The starting design is a 90-residue minibinder that lies against signal peptidase I from Amycolatopsis.

Target sequence: MKILALLASAASGLLVLRWAKRRWAVIAVTGSSMTPTFHEGDRILARQRPQAIAVGDVVVLENPGSGPLPVRWTVKRVVAVGGDTVPEEAAGRVAAGAVVPPRHLVVLGDNRALSADSRHHGYFPEDRVFGLALRRLG

Starting binder: SGENYSEEEKRRYFEFFKDFLRDFVEAYKKDPSVVTEGNYEELEQVAEEMLEIRGDDDEDMREFLREIEEAGFDFDRLVEVLERFLEKHQ

The predicted pose of the binder on its target:
């Protein structure tokens, strides 16, 4: 009985650790598109597979990799979600005043001048969201 | 997708692309330390997408992308590439 209880406790601990690893990630910020909020090399805590995404959220997006890397992550701020009207500041490849399609996002970097975002790429499907950035860790 | 774009859409997207390049050049000239490898990677991605929009046979865009890749993280050289392209396509 005690041996089975110890094994069950250890298995429960491993399942909790596996669950936590699937829900959370630490992401290193690259580039300067989110200054002054985040700087190159900042580590941020991200909640993976968010249930809901709202205007004002900071998201970690998956992009196709270049060269040997299969995936590249970027950090951007959500300025419109499905059903919203595209704000003037996000105008570009998306039209100001257009209605954002369901399950799509309009995102901008906090550093407008050094950000490639929805102004250049258009709408981002929500399935490109790796996670929701919650806080800088150091 | 690889859907065709109207000529008006291509012209409009190209103007926003040039605005991005101008902002990049201006930011670098103001403070070179703000441009990092991450900024290069975003620039390269925007240029690749612009080539797709304009068409695979656009020799100006193909040469431009090649020059960006050759400059790599040599940001002084990269900005010179961007400036020459902007001058050519005013």
């Amino acid at each position: 009985m005690k041996i089975l209880a110890l094994l069950a406790s250890a298995a429960s601990g491993l399942l909790v650790l596996r669950w936590a690893k699937r829900r959370w990630a630490v992401i290193a910020v690259t580039g300067s598109s989110m200054t002054p909020t985040f700087h190159e090399g900042d580590r941020i805590l991200a909640r993976q597979r968010p249930q809901a995404i709202a205007v004002g959220d900071v998201v970690v997006l998956e992009n196709p990799g270049s060269g040997p890397l299969p995936v590249r992550w970027t950090v951007k701020r959500v300025v419109a979600v499905g059903g919203d009207t595209v704000p003037e500041e996000a105008a570009g490849r998306v039209a100001a005043g257009a209605v954002v399609p369901p399950r799509h996002l309009v995102v901008l970097g906090d550093n407008r001048a050094l950000s490639a975002d929805s102004r250049h790429h258009g709408y981002f499907p929500e399935d490109r969201v790796f996670g929701l950035a919650l806080r800088r860790l150091g | 997708s690889g859907e065709n774009y109207s000529e008006e859409e291509k012209r409009r997207y190209f103007e926003f692309f040039k605005d991005f390049l101008r902002d990049f050049v201006e930011a670098y000239k103001k403070d070179p330390s703000v441009v990092t490898e991450g900024n290069y990677e975003e620039l390269e991605q925007v240029a690749e997408e612009m080539l797709e929009i304009r068409g695979d046979d656009d020799e100006d865009m193909r040469e431009f992308l090649r020059e960006i890749e050759e400059a790599g993280f040599d940001f002084d050289r990269l900005v010179e590439v961007l400036e020459r392209f902007l001058e050519k396509h005013q």

On binder helix 1, Y13 and F16 meet target R93 and G92, while F20, D23, F24 and A27 cover the target's A113–A116 loop. The binder loop that follows reaches target S32 and E40. Along helix 2, binder E42 and E49 form salt bridges with target K76 and R93.

All structures and binding outcomes here are predictions, with no measurements behind them. Each design makes one binder mutation in the reference, the best design so far.

## Design 1

What does G38→L, in helix 2, do to the starting design?

Result: Predicted affinity is far lower, so the mutation is dropped. Glycine only grazes target T30 and G31, and with leucine the binder cannot be placed reliably. There is probably too little room for a bulky side chain.

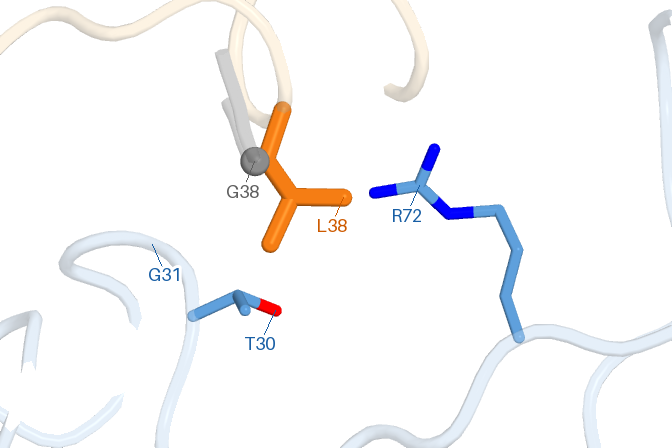
G38→L near target T30, G31 and R72, with the old side chain gray, the new one orange and target residues blue. Only one of the repeated predictions is pictured each time, with dashes for its possible hydrogen bonds; the discussion ignores those that don't recur across predictions.

## Design 2

How does V35→L fare, in the loop before helix 2?

Result: The binder is much less likely to bind, by the model, and valine stays. Valine brushes target L114, whereas leucine leaves the binding mode uncertain. So light a contact does not explain so large a loss.

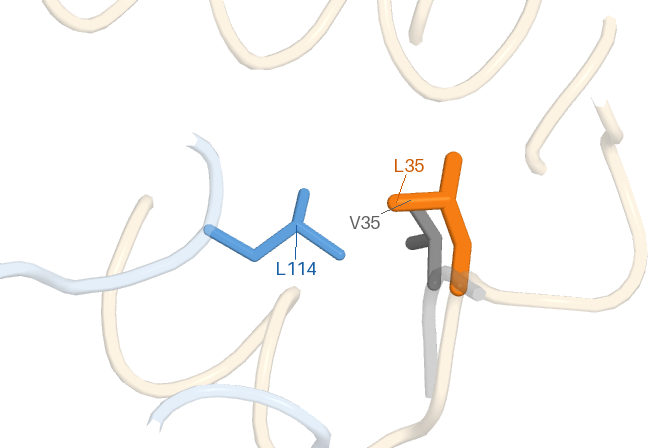
V35→L beside target L114.

## Design 3

What follows from Q45→F in helix 2?

Result: Predicted affinity is about the same, and the reference stands. Phenylalanine gives up a hydrogen bond to target R72, keeps contact with H121 and adds N63 and P64. Binder E42 gains a hydrogen bond to target T74, so gains and losses may cancel.

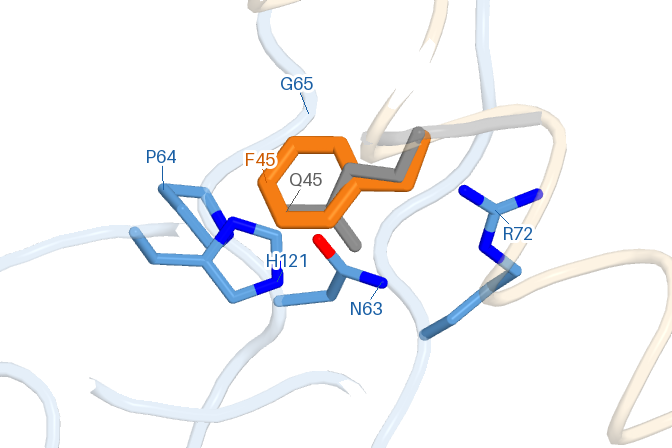
Q45→F among target N63, P64, R72 and H121.

## Design 4

What is the effect of E42→T in helix 2?

Result: The modelled interaction gets much weaker, so glutamate remains. It pairs with target K76 and rests against A116, hydrogen-bonding to its backbone. Threonine, short and uncharged, probably cannot replace these links, and no dependable pose emerges.

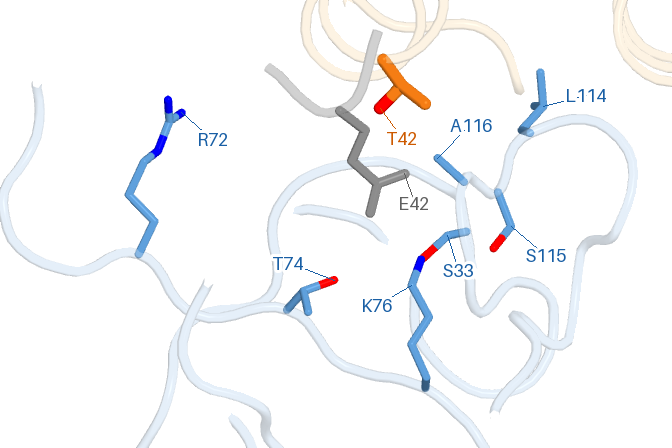
E42→T with target T74, K76 and A116.

## Design 5

How does E44→F, in helix 2, compare with the reference?

Result: It is expected to enhance affinity and becomes the reference. Glutamate has no lasting partner, but phenylalanine lies against target P68 and L69, nonpolar residues that suit a ring. Binder E41 also gains contact with target L69 and a salt bridge to R72, while binder Q45 trades contact with target H121 for a hydrogen bond to N63.

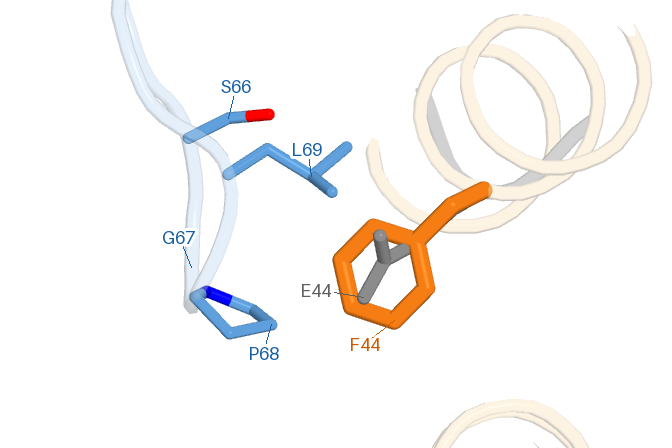
E44→F beside target S66, G67, P68 and L69.

## Design 6

What happens with F16→A in helix 1?

Result: Predicted affinity is higher, and alanine is carried forward. Both side chains touch target G92, and binder Q45 loses its bond to target N63. The contacts do not explain the gain, though a smaller residue may let the helix settle more easily.

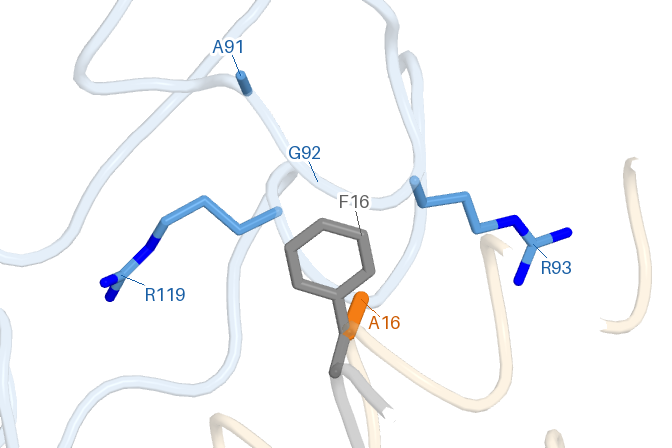
F16→A near target G92, R93 and R119.

## Design 7

Does E49→D, in helix 2, change the prediction?

Result: The modelled interaction gets weaker, and glutamate is retained. Aspartate keeps the hydrogen bond to target H121 but loses the salt bridge to R93, presumably because it is one carbon shorter. Binder I53 gains contact with that arginine, apparently without making up the difference.

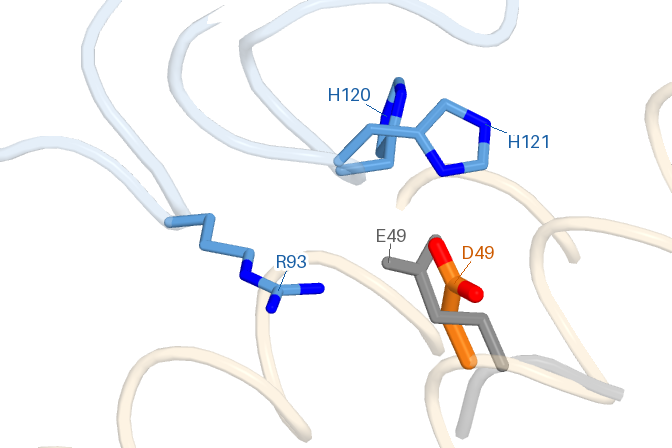
E49→D with target R93, H120 and H121.

## Design 8

What about E42→L in helix 2?

Result: Binding is far less likely, by the model, and the reference holds. Leucine has no polar group to reproduce glutamate's bonds to target K76 and the A116 backbone, which may be why the binder finds no settled position.

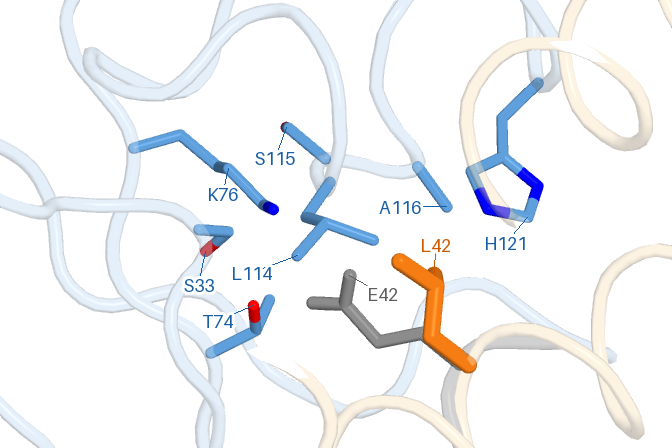
E42→L laid onto the earlier design's pose, with target T74, K76 and A116.

## Design 9

How does E41→Y in helix 2 turn out?

Result: The modelled interaction gets stronger, giving a new reference. Tyrosine forfeits the salt bridge to target R72 but lies against L69, P70 and R72 together. Binder Q45 gains hydrogen bonds to target N63 and R72. Broad coverage seems to be worth more here than the charge pair.

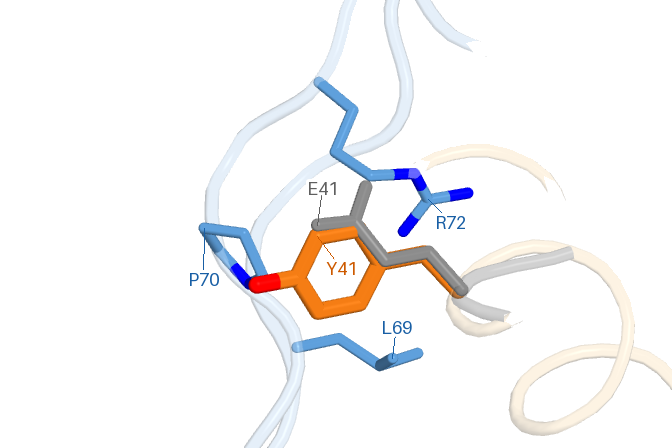
E41→Y beside target L69, P70 and R72.

## Design 10

What does H89→Y do in helix 4?

Result: Predicted affinity hardly moves, and histidine stays. Neither residue makes lasting contact with the target. Binder Q45 loses its hydrogen bond to target N63, at no evident cost.

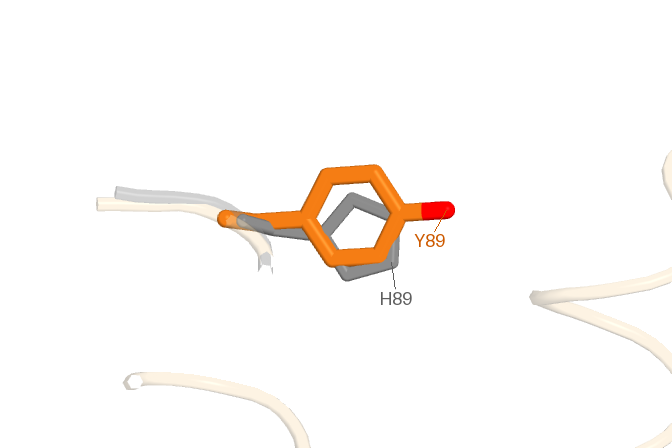
H89→Y, with no target residue close enough to be drawn.

## Design 11

What comes of Y13→A in helix 1?

Result: This design is more likely to bind, by the model, and takes over as the reference. Alanine still touches target R93, and binder R12 now does too, although binder V35 leaves target L114. Removing the ring may make room around R93.

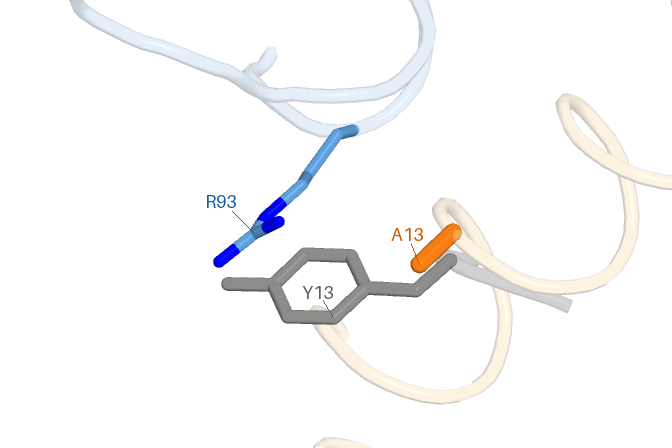
Y13→A next to target R93.

## Design 12

With binder Y41 and A13 in place, how does E49→D fare?

Result: Predicted affinity is essentially unchanged, so the reference keeps glutamate. Aspartate again loses the salt bridge to target R93, and retains only its hydrogen bond to H121. The bridge appears to matter less in this background than in design 7.

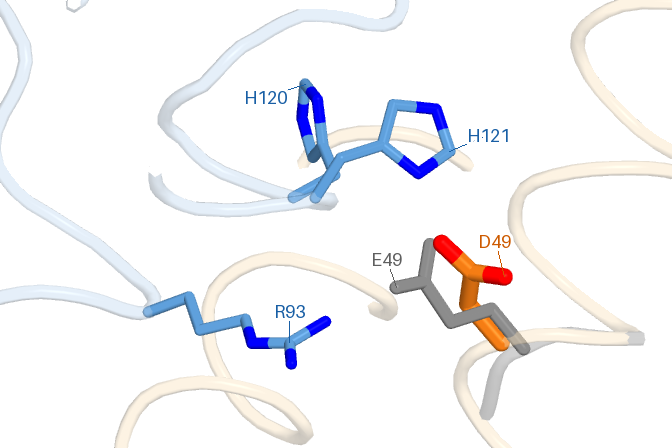
E49→D near target R93, H120 and H121.

## Design 13

And E49→P, at the same helix 2 position?

Result: It is expected to reduce affinity and is set aside. Proline engages neither target R93 nor H121. Binder Y41 and Q45 also lose contacts with target R72, and binder F44 with target L69. Lacking a backbone NH, proline may distort the helix that carries them all.

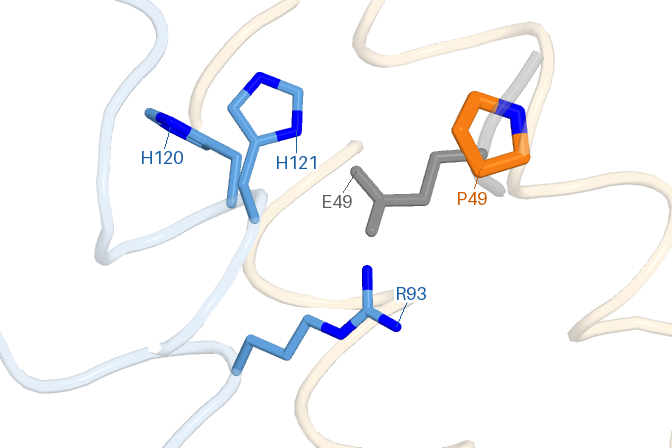
E49→P with target R93, H120 and H121.

## Design 14

What does N39→L do, early in helix 2?

Result: Predicted affinity is lower, so asparagine remains. Leucine exchanges a hydrogen bond to target S32 for contact with L114. Binder F24 loses target L114, and binder V34 and T36 lose hydrogen bonds to target S32 and E40. Asparagine may help hold the neighbouring binder loop in position.

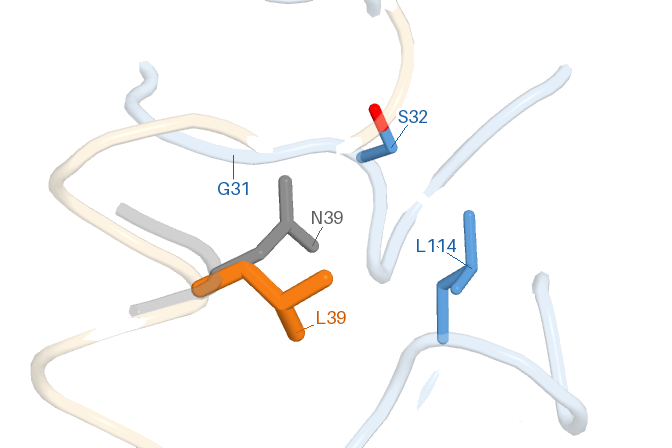
N39→L among target G31, S32 and L114.

## Design 15

How does the model respond to F20→H in helix 1?

Result: The modelled interaction is about as strong, and phenylalanine is retained. Histidine keeps contact with target A116 and H120 but not S115. Binder V35 regains target L114, and binder N39 hydrogen-bonds to that residue's backbone. Either ring seems to serve.

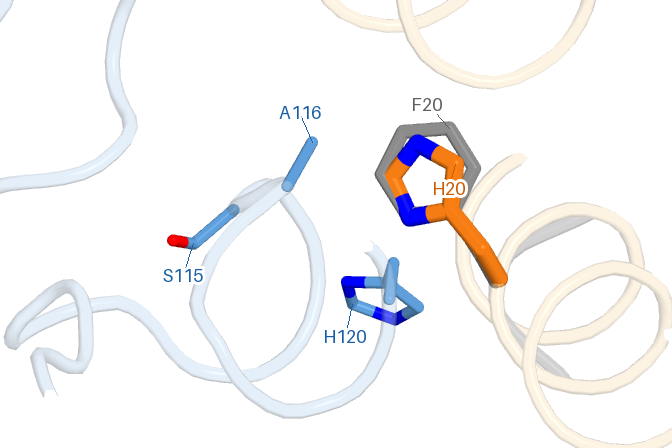
F20→H beside target S115, A116 and H120.

## Design 16

What does E42→L do in the current reference?

Result: Predicted affinity is again far lower, and glutamate stays. A side chain that bonds to target K76 and A116 gives way to a nonpolar one, and the pose becomes unreliable. Gains elsewhere apparently cannot compensate.

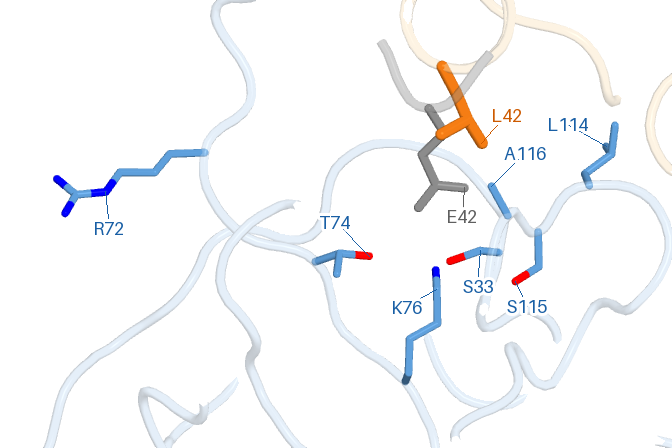
E42→L among target S33, T74, K76 and A116.

## Design 17

How does N39→F in helix 2 compare?

Result: The modelled interaction gets weaker, leaving the reference unchanged. Like leucine, phenylalanine gives up target S32 for L114, while binder F24 loses target L114 and binder T36 loses its bond to target E40. Both hydrophobic replacements may be competing for surface the binder already covers.

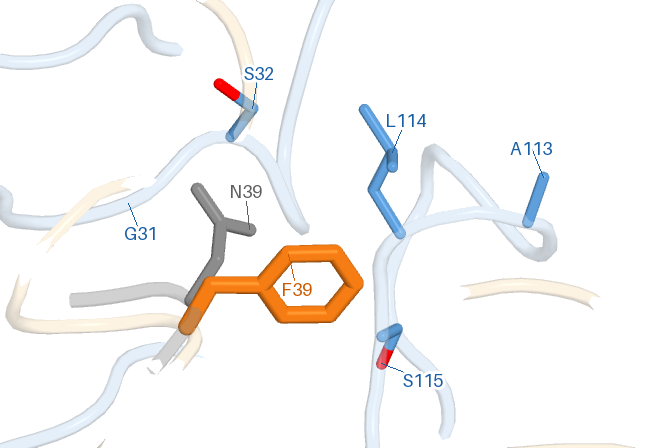
N39→F near target S32, A113 and L114.

## Design 18

What is the effect of A13→W in helix 1?

Result: It is expected to reduce affinity sharply, so alanine is kept. Tryptophan still touches target R93 and even hydrogen-bonds to its backbone. However, binder R12 loses target G92 and R93, and binder Q45 its bond to target N63. With alanine outperforming both tyrosine and tryptophan, crowding is a plausible cause.

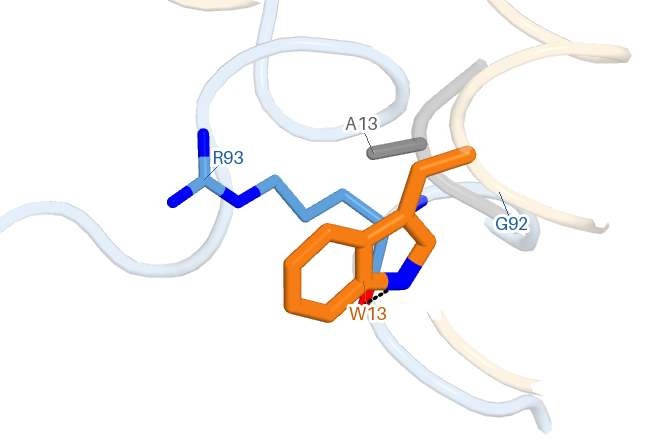
A13→W beside target G92 and R93.

## Design 19

What happens with Q45→D in helix 2?

Result: The binder is about as likely to bind, by the model, and glutamine stays. A salt bridge to target R72 replaces hydrogen bonds to N63 and R72 and contact with H121. Binder E42 gains a hydrogen bond to target S33, while binder E69 leaves target P68. The exchange appears even.

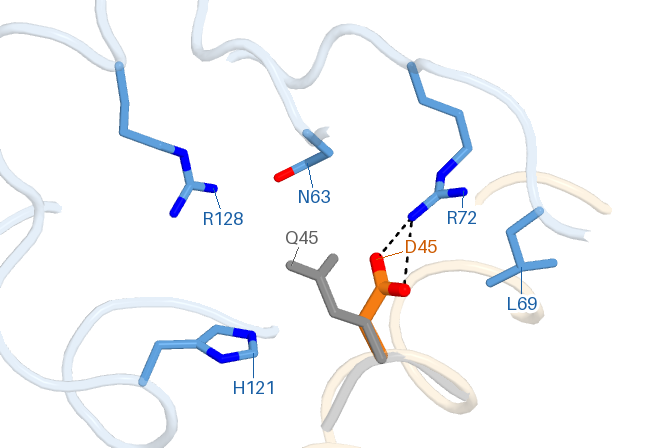
Q45→D with target N63, R72 and H121.

## What this target wants

The best overall is design 11, which carries E44→F, F16→A, E41→Y and Y13→A. Its predicted affinity is far higher than the starting design's, and its interface is modelled with confidence.

Final binder: SGENYSEEEKRRAFEAFKDFLRDFVEAYKKDPSVVTEGNYYELFQVAEEMLEIRGDDDEDMREFLREIEEAGFDFDRLVEVLERFLEKHQ

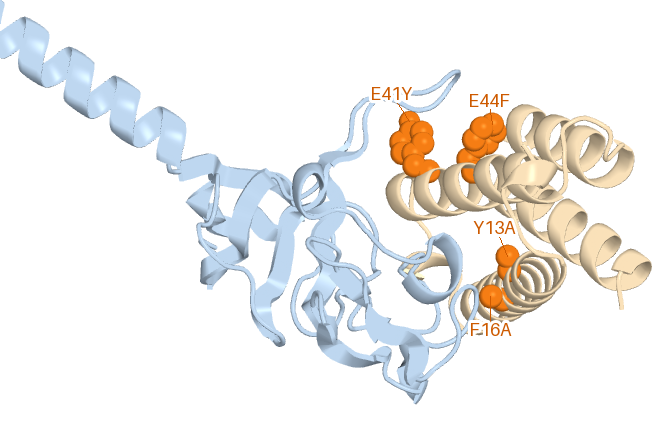
The final complex, with the target pale blue, the binder pale orange and side chains that differ from the start as orange spheres.

The predictions favor a polar core on binder helix 2: glutamate at 42 for target K76 and the A116 backbone, and asparagine at 39 for target S32. Beside it, they favor aromatic residues at binder 41 and 44, over the target's P68–P70 loop.

On helix 1, alanine is preferred to large rings at 13 and 16, facing target R93 and G92. Binder F20, F24 and A27 cover target L114–A116, with histidine also tolerated at 20. Binder position 45 accepts glutamine, phenylalanine or aspartate. At 49, glutamate is the safer partner for target R93 and H121, since aspartate matches it in only one background.

The predictions argue most strongly against threonine or leucine at binder 42, leucine in place of G38 or V35, and tryptophan at 13. They also disfavor large hydrophobic residues at 39 and proline at 49.